The target was the tRNA threonylcarbamoyladenosine biosynthesis protein TsaE.

Target sequence: MFTVISHSPEETWELAKRLAPMLSRGDVINLCGDLGAGKTVFAKGLADGLGIDEPVTSPTFTIVKEYQGNPPFYHFDVYRLSSPDELEELGADEYFYGDGVTVIEWGDKVEELLPDIRLEIKMIRLVDDDFRRLEVLPYGNEWERKVKEWLVAGS

Starting minibinder sequence: GKIFIVFEDENGSKERYRADADELADLAAVFRNNIDKDKRYRIVFIAHPRHFSSPDEIPEVIARARELFGALDELAPVELVFRVRR

Co-folded model of the target and the binder:
Amino acid sequence: MFTVISHSPEETWELAKRLAPMLSRGDVINLCGDLGAGKTVFAKGLADGLGIDEPVTSPTFTIVKEYQGNPPFYHFDVYRLSSPDELEELGADEYFYGDGVTVIEWGDKVEELLPDIRLEIKMIRLVDDDFRRLEVLPYGNEWERKVKEWLVAGS
Amino acid sequence: GKIFIVFEDENGSKERYRADADELADLAAVFRNNIDKDKRYRIVFIAHPRHFSSPDEIPEVIARARELFGALDELAPVELVFRVRR
């Protein structure tokens, strides 16, 4: 497990953007944390680092949005789902085991459906309103290598 | 009852939604505000009978969706597709 402190939304965004070059087709990233913890800011940083041209947002009613890119980018927000069964009925497996990079907000609500090989990031609000603690949990040897390169390289 | 919606633009990009039957008017308003008159769209409505108290509800939801989302055709070409999956 790795721990990172972000002091602003801009730092969170830049941290995510720096991860993007290490991502491969089929990679899944689960973002956990309460409302306002910075999950969507992190997702926006990932998308920017992957060269996605259109705005990344998490509007009401949307569960999954596909963004064109190479690789494609898939953004899930499962906050409004009542059970993992609803996500399965949406056909989530075609994304999780597909050809794009998937980022999931609130994926702890559907943990049993997530691939075993994934990156998990728990985002925790600290006492200072702008400060966030990111608990980075790589699952799988390749994710451990990527996270070390992402968070340890150059320091 | 819950209904699943797939909104597909002419480039093949998909957006997937979940809405209760009483939220369909609000969702149609969201689509109306985001439709580009120079594009074409396909909207797939997927009903799973297990999310409804009675199978008789499904035809009513389809009729409501056809009314609400059919009006979008006045803004841009929109194909509506209705599926029931058991």
């Amino acid at each position: 497990m790795f721990t990172v402190i972000s002091h602003s939304p801009e730092e969170t965004w830049e941290l995510a953007k720096r991860l993007a070059p290490m991502l491969s087709r089929g990679d899944v990233i689960n973002l956990c944390g309460d409302l306002g913890a910075g999950k969507t800011v992190f997702a926006k940083g990932l998308a920017d680092g992957l060269g996605i041209d259109e705005p990344v947002t998490s509007p009401t009613f949307t569960i999954v949005k596909e963004y064109q890119g190479n690789p494609p980018f898939y953004h899930f927000d499962v906050y409004r789902l009542s059970s993992p069964d609803e996500l399965e009925e949406l056909g989530a497996d075609e994304y999780f085991y597909g050809d794009g990079v998937t980022v999931i907000e609130w994926g702890d609500k559907v943990e049993e459906l997530l691939p075993d090989i994934r990156l998990e990031i728990k985002m925790i609000r600290l006492v200072d309103d702008d400060f966030r603690r990111l608990e980075v949990l790589p699952y799988g040897n390749e994710w451990e290598r990527k996270v070390k390169e992402w968070l340890v390289a150059g320091s | 009852g819950k209904i699943f919606i797939v909104f597909e633009d002419e480039n093949g990009s998909k957006e997937r939604y979940r809405a209760d039957a009483d939220e369909l008017a609000d969702l149609a308003a969201v689509f109306r505000n985001n439709i580009d008159k120079d594009k074409r769209y396909r909207i797939v409505f997927i009903a799973h009978p297990r999310h409804f108290s009675s199978p008789d509800e499904i035809p009513e939801v389809i009729a409501r969706a056809r009314e609400l989302f059919g009006a979008l055709d006045e803004l841009a070409p929109v194909e509506l597709v209705f599926r029931v999956r058991r």

Every structure and outcome described here reflects a computational prediction of the interface, not a laboratory measurement.

## Round 1: Arg50

Arginine 50 to lysine altered a binder loop residue that formed salt bridges with the target's Asp85 and Glu89. The variant was expected to bind about as well as the starting design, which remained the reference. Lysine kept only the Glu89 bridge, suggesting that the link to Asp85 contributed little.

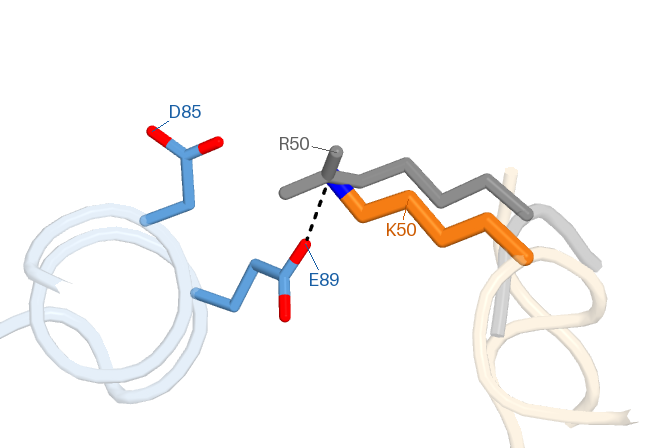
Arginine 50 to lysine beside target Asp85 and Glu89, with the old side chain gray, the new one orange and target residues blue. Each close-up shows one of several predicted models, with close polar atoms joined by dashes; the text counts only contacts that most of the models share.

## Round 2: Arg16

Arginine 16 to isoleucine fell in the binder's second strand, whose backbone paired here with target Ile63 and Val64. Arginine lay against Val64, Leu90 and Tyr95, hydrogen-bonding to the last two. In summary, the prediction was an improvement, and the variant became the reference.

Isoleucine preserved the pairing and the contacts with Val64 and Leu90. Its β-branched, nonpolar side chain probably suited both the strand and this hydrophobic patch well enough to outweigh the lost hydrogen bonds.

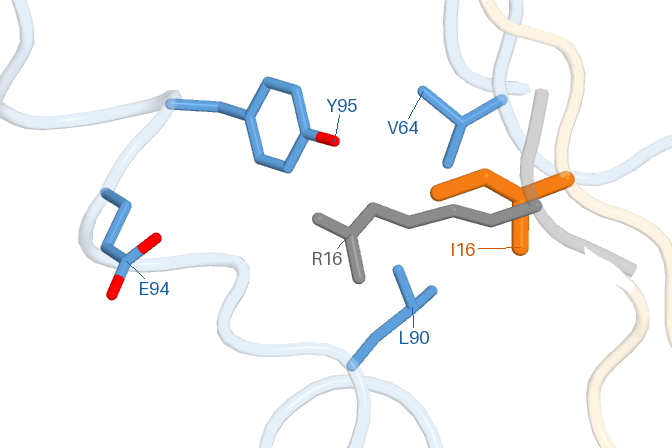
Arginine 16 to isoleucine, with target Val64, Leu90 and Tyr95.

## Round 3: Ile16

Isoleucine 16 to leucine moved the branch point of the side chain resting on target Val64 and Leu90. The upshot was that predicted binding deteriorated sharply. Leucine touched the same partners, so contacts alone did not explain the loss. Like arginine, it lacks the β-branch that may have steadied the strand.

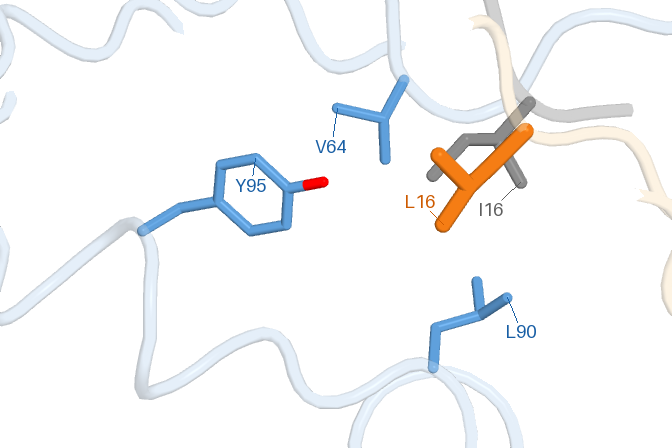
Isoleucine 16 to leucine, with target Val64, Leu90 and Tyr95.

## Round 4: Arg18

Arginine 18 to asparagine shortened a second-strand residue that touched target Ile63 and Leu81 and formed a salt bridge with Glu86. Judged against the reference, the modelled hold was neither firmer nor looser, and arginine stayed. Asparagine lost Leu81 and Glu86 but kept the backbone bonds to target Phe61 and Arg80. A new hydrogen bond to Arg80 perhaps compensated.

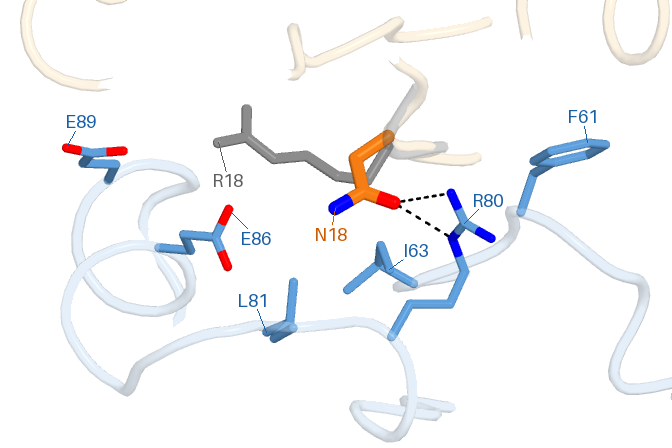
Arginine 18 to asparagine among target Phe61, Ile63, Arg80, Leu81 and Glu86.

## Round 5: His51

Histidine 51 to serine changed a binder loop residue that leaned on target Glu89 and hydrogen-bonded to it. The model estimated that binding diminished greatly. Serine made no lasting contact with the target, presumably because its hydroxyl could not reach as far as the histidine ring.

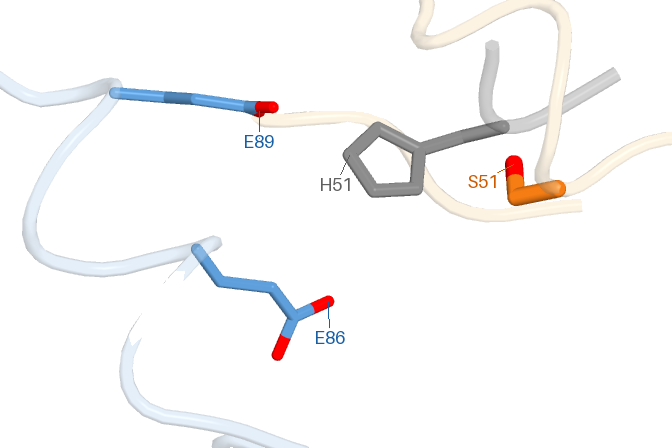
Histidine 51 to serine near target Glu86 and Glu89.

## Round 6: Asn34

Asparagine 34 to glutamate added a charge to the binder's first helix, at a site with no persistent target contact. The variant was expected to surpass the reference in binding, and took its place.

Glutamate made no stable contact either. Elsewhere, binder Glu15 regained a hydrogen bond to target Thr62, and binder Arg50 bridged to target Asp85. Any benefit was probably indirect, and its cause remained unclear.

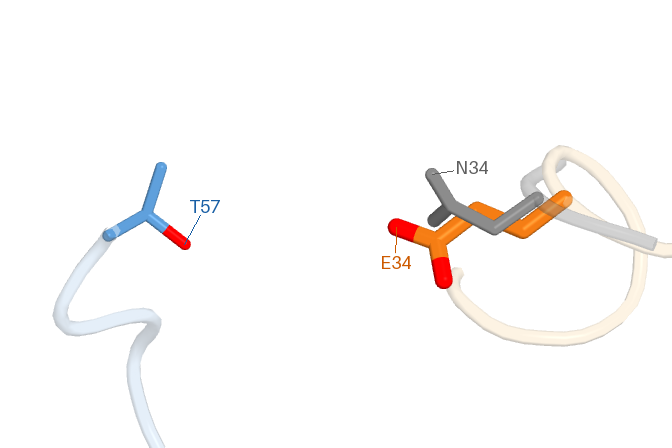
Asparagine 34 to glutamate, with target Thr57.

## Round 7: His48

Histidine 48 to leucine replaced a binder loop residue lying against target Glu89. The computed result amounted to a setback. Leucine still touched Glu89, although binder Phe4 no longer did. A purely nonpolar side chain may have been a poorer neighbor for the carboxylate than a polar ring.

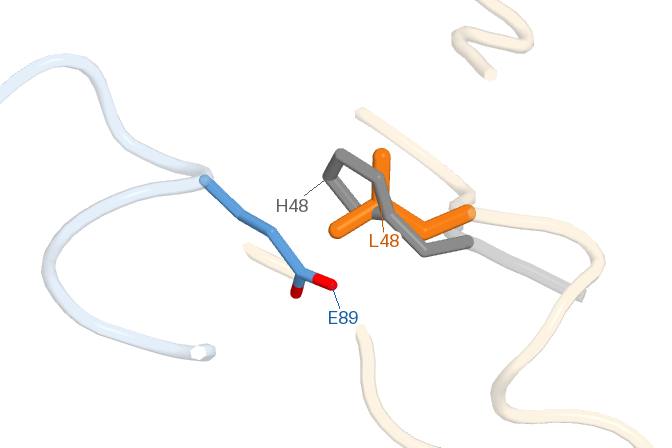
Histidine 48 to leucine beside target Glu89.

## Round 8: Leu27

Leucine 27 to tyrosine enlarged a first-helix residue resting on target Phe61. Predicted binding deteriorated. Tyrosine maintained that contact, but the backbone hydrogen bond between binder Arg18 and Phe61 disappeared. The bulkier ring possibly nudged this target loop away from the binder's strand.

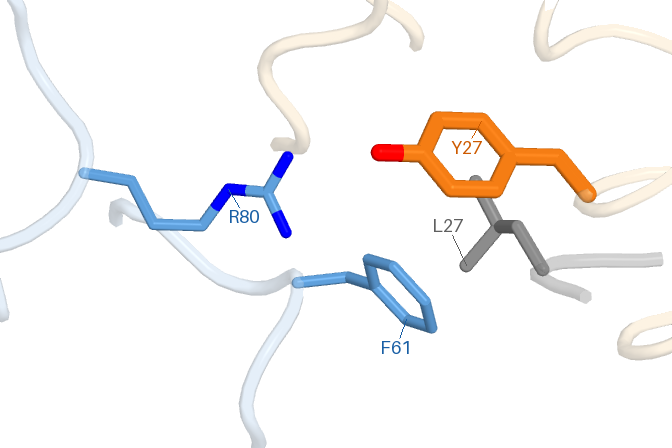
Leucine 27 to tyrosine, with target Phe61 and Arg80.

## Round 9: Lys14

Lysine 14 to isoleucine changed a second-strand residue that lay along target Glu66 and paired with its backbone. Compared with the reference, the modelled hold was far looser.

The pairing survived, but another hydrogen bond to Glu66 vanished, as did those from binder Ser13 and Glu15 to target Gln68 and Thr62, respectively. Beside an acidic residue, a flexible, positive side chain apparently mattered more than β-branching.

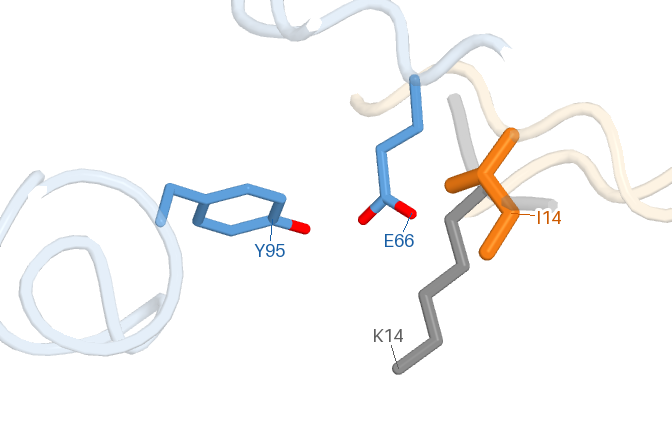
Lysine 14 to isoleucine, with target Glu66 and Tyr95.

## Round 10: Glu23

Glutamate 23 to arginine reversed the charge of a first-helix residue that touched target Phe61 and formed a salt bridge with Arg80. By the model's estimate, binding fell steeply. Arginine still reached Phe61, but the bridge was gone, along with binder Arg18's backbone bond to Arg80. Attraction had likely given way to repulsion.

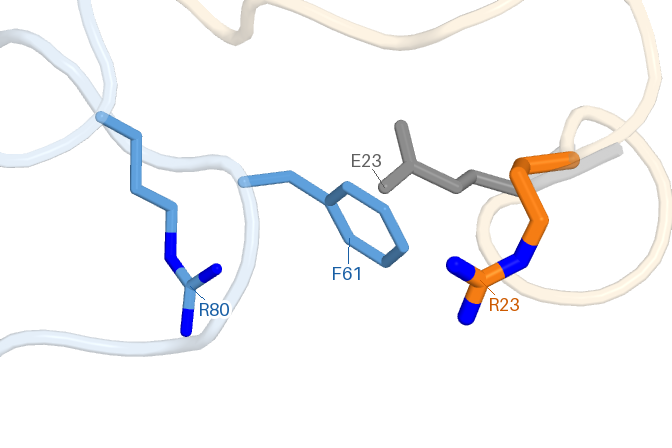
Glutamate 23 to arginine near target Phe61 and Arg80.

## Round 11: Glu15

Glutamate 15 to leucine affected a second-strand residue with a hydrogen bond to target Thr62 and a salt bridge to Lys65. Given this replacement, the variant was expected to fall short of the reference in binding. Leucine merely rested against Lys65, and nonpolar contact seemingly could not replace the carboxylate's interactions.

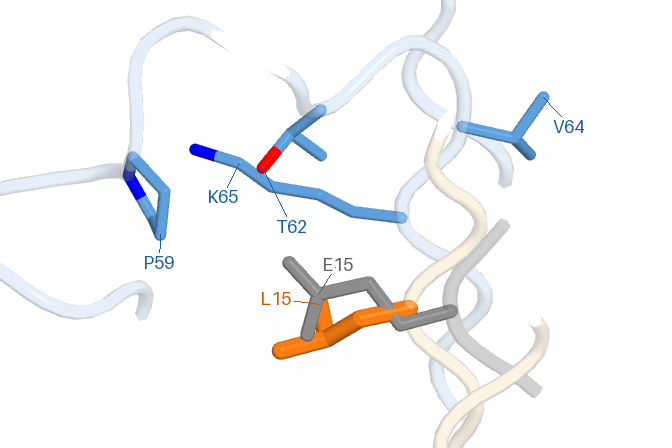
Glutamate 15 to leucine, with target Thr62 and Lys65.

## Round 12: Asp26

Aspartate 26 to serine removed a charge from the first helix where it met target Phe61. Overall, the change was predicted to be neutral, and it was not retained. Serine also touched the ring, suggesting that this contact needed no carboxylate.

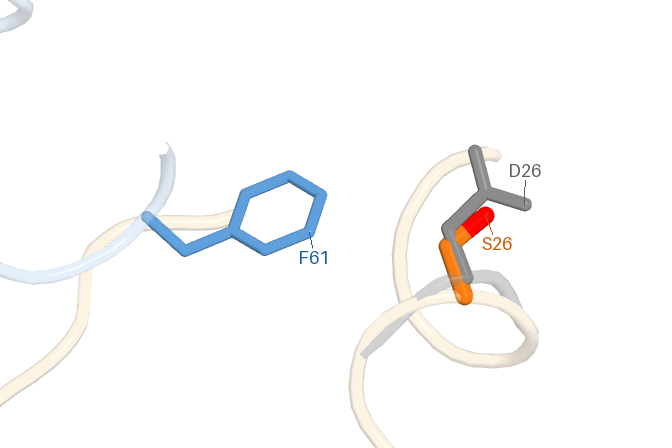
Aspartate 26 to serine beside target Phe61.

## Round 13: Tyr17

Tyrosine 17 to lysine replaced a second-strand ring that lay against target Phe61 and Thr62. Predicted binding improved, making this variant the reference. Lysine kept the same partners, so the contacts offered no clear explanation. Its flexible methylene chain may have fitted beside Phe61 more easily than a rigid ring.

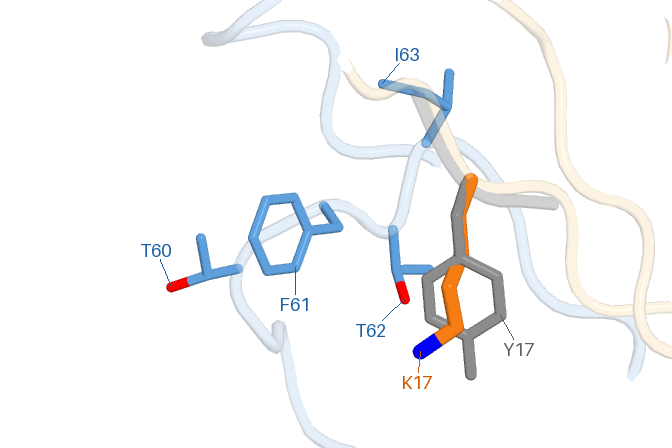
Tyrosine 17 to lysine, with target Phe61 and Thr62.

## Round 14: Leu27

Leucine 27 to aspartate put a short, charged side chain where leucine had touched target Phe61. Relative to the reference, the computed hold was much looser. Aspartate lost touch with the ring, and the salt bridge from binder Glu15 to target Lys65 also disappeared. Removing hydrophobic cover from Phe61 probably unsettled the wider interface.

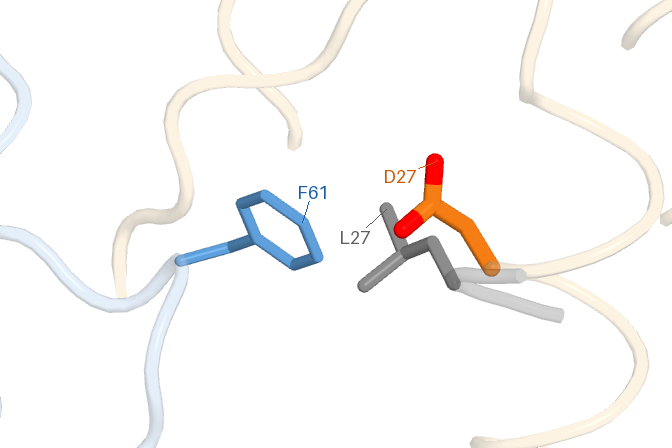
Leucine 27 to aspartate, with target Phe61.

## Round 15: Arg18

Arginine 18 to methionine removed the charge paired with target Glu86, in a side chain that also touched Ile63 and Leu81. The model estimated essentially unchanged binding, and the reference stood.

Methionine lay against all of these and target Arg80, preserving the backbone bonds, while binder Lys2 took up a bridge to Glu86. As with asparagine, the backbone seemed to matter more here than the charge.

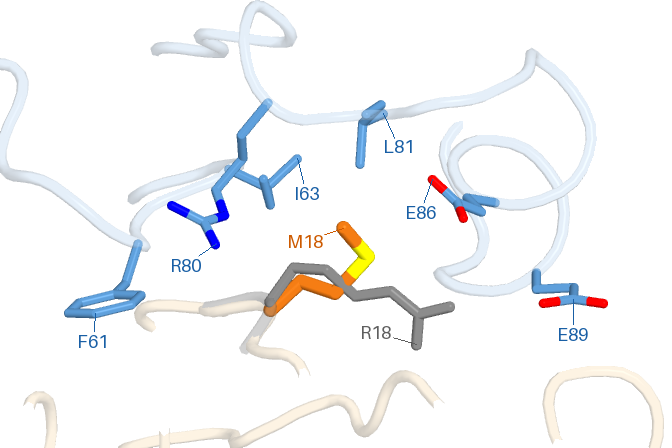
Arginine 18 to methionine among target Ile63, Arg80, Leu81 and Glu86.

## Round 16: Asp26

Aspartate 26 to methionine placed a longer, nonpolar side chain at this helix contact with target Phe61. The variant was expected to match the reference in binding, and aspartate stayed. Methionine touched the ring just as aspartate and serine had, which suggested a tolerant position at the rim of the interface.

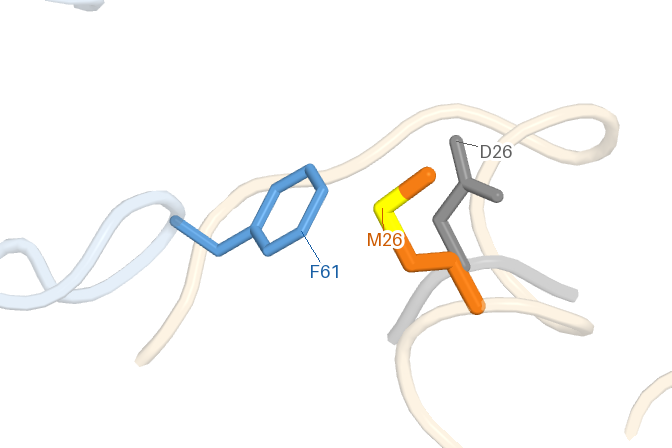
Aspartate 26 to methionine beside target Phe61.

## Round 17: Glu23

Glutamate 23 to methionine neutralized the helix residue that touched target Phe61 and paired with Arg80. The prediction was a setback. Methionine kept the Phe61 contact, but Arg80 lost both the salt bridge and its bond to binder Arg18's backbone. Together with the larger penalty for arginine, this pointed to a preference for negative charge.

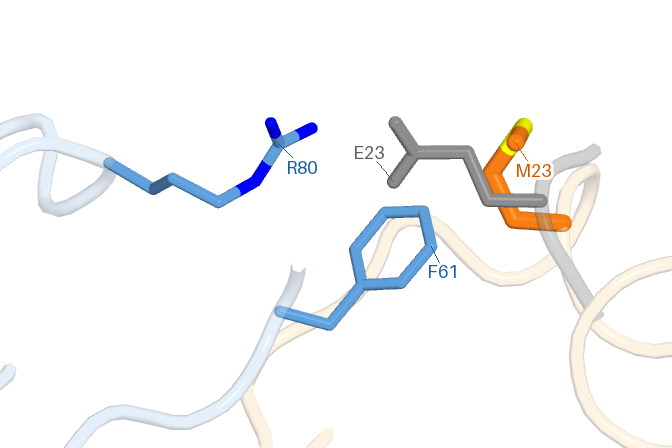
Glutamate 23 to methionine near target Phe61 and Arg80.

## Round 18: Leu27

Leucine 27 to glutamate introduced a longer acid at leucine's contact with target Phe61. Predicted binding declined. Unlike aspartate, glutamate still reached the ring, perhaps explaining its milder penalty. With tyrosine also disfavored, the site appeared to prefer a nonpolar side chain of moderate size.

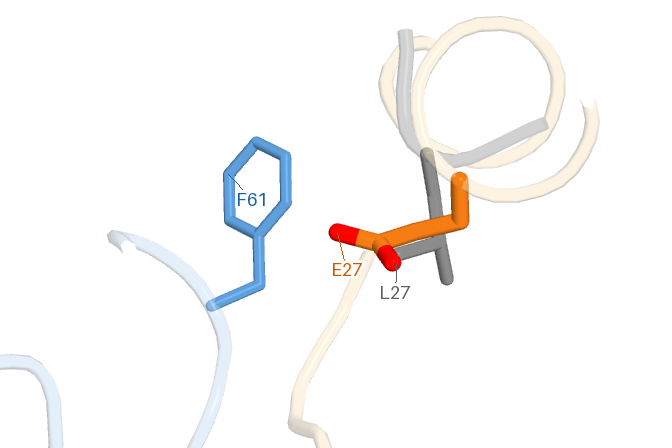
Leucine 27 to glutamate beside target Phe61.

## What the predictions favored

The best design carried arginine 16 to isoleucine, asparagine 34 to glutamate and tyrosine 17 to lysine. It was predicted to bind far better than the starting design, with a confidently modelled interface.

Final sequence: GKIFIVFEDENGSKEIKRADADELADLAAVFRNEIDKDKRYRIVFIAHPRHFSSPDEIPEVIARARELFGALDELAPVELVFRVRR

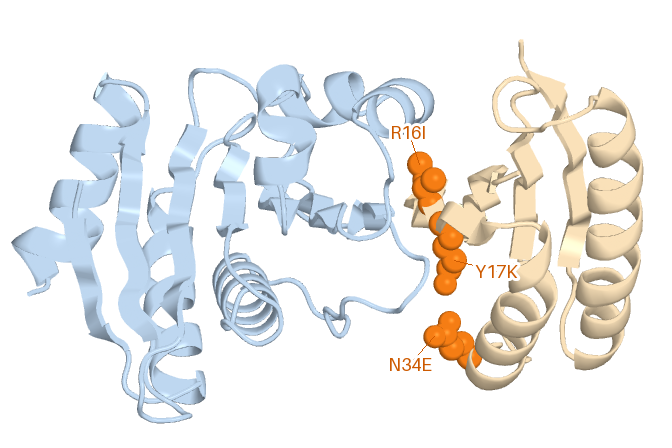
The final complex, with the target pale blue, the binder pale orange and side chains that differ from the start as orange spheres.

The predictions favored a binder strand paired with the target backbone between Phe61 and Glu66, with each side chain matched to its surroundings. On the binder, this meant Lys14 beside target Glu66, acidic Glu15 facing Thr62 and Lys65, and β-branched Ile16 against Val64. Lysine was preferred to tyrosine at position 17, and glutamate to asparagine at 34, for less certain reasons.

Beyond the strand, the predictions favored nonpolar Leu27 on target Phe61, acidic Glu23 opposite target Arg80, and the polar rings of His48 and His51 around target Glu89. Binder positions 18 and 26 tolerated varied side chains, and position 50 accepted either arginine or lysine.

The predicted liabilities in the binder were nonpolar replacements at 14, 15, 23 or 48, leucine at 16, positive charge at 23, an acid or bulky ring at 27, and a side chain at 51 too short to reach the target.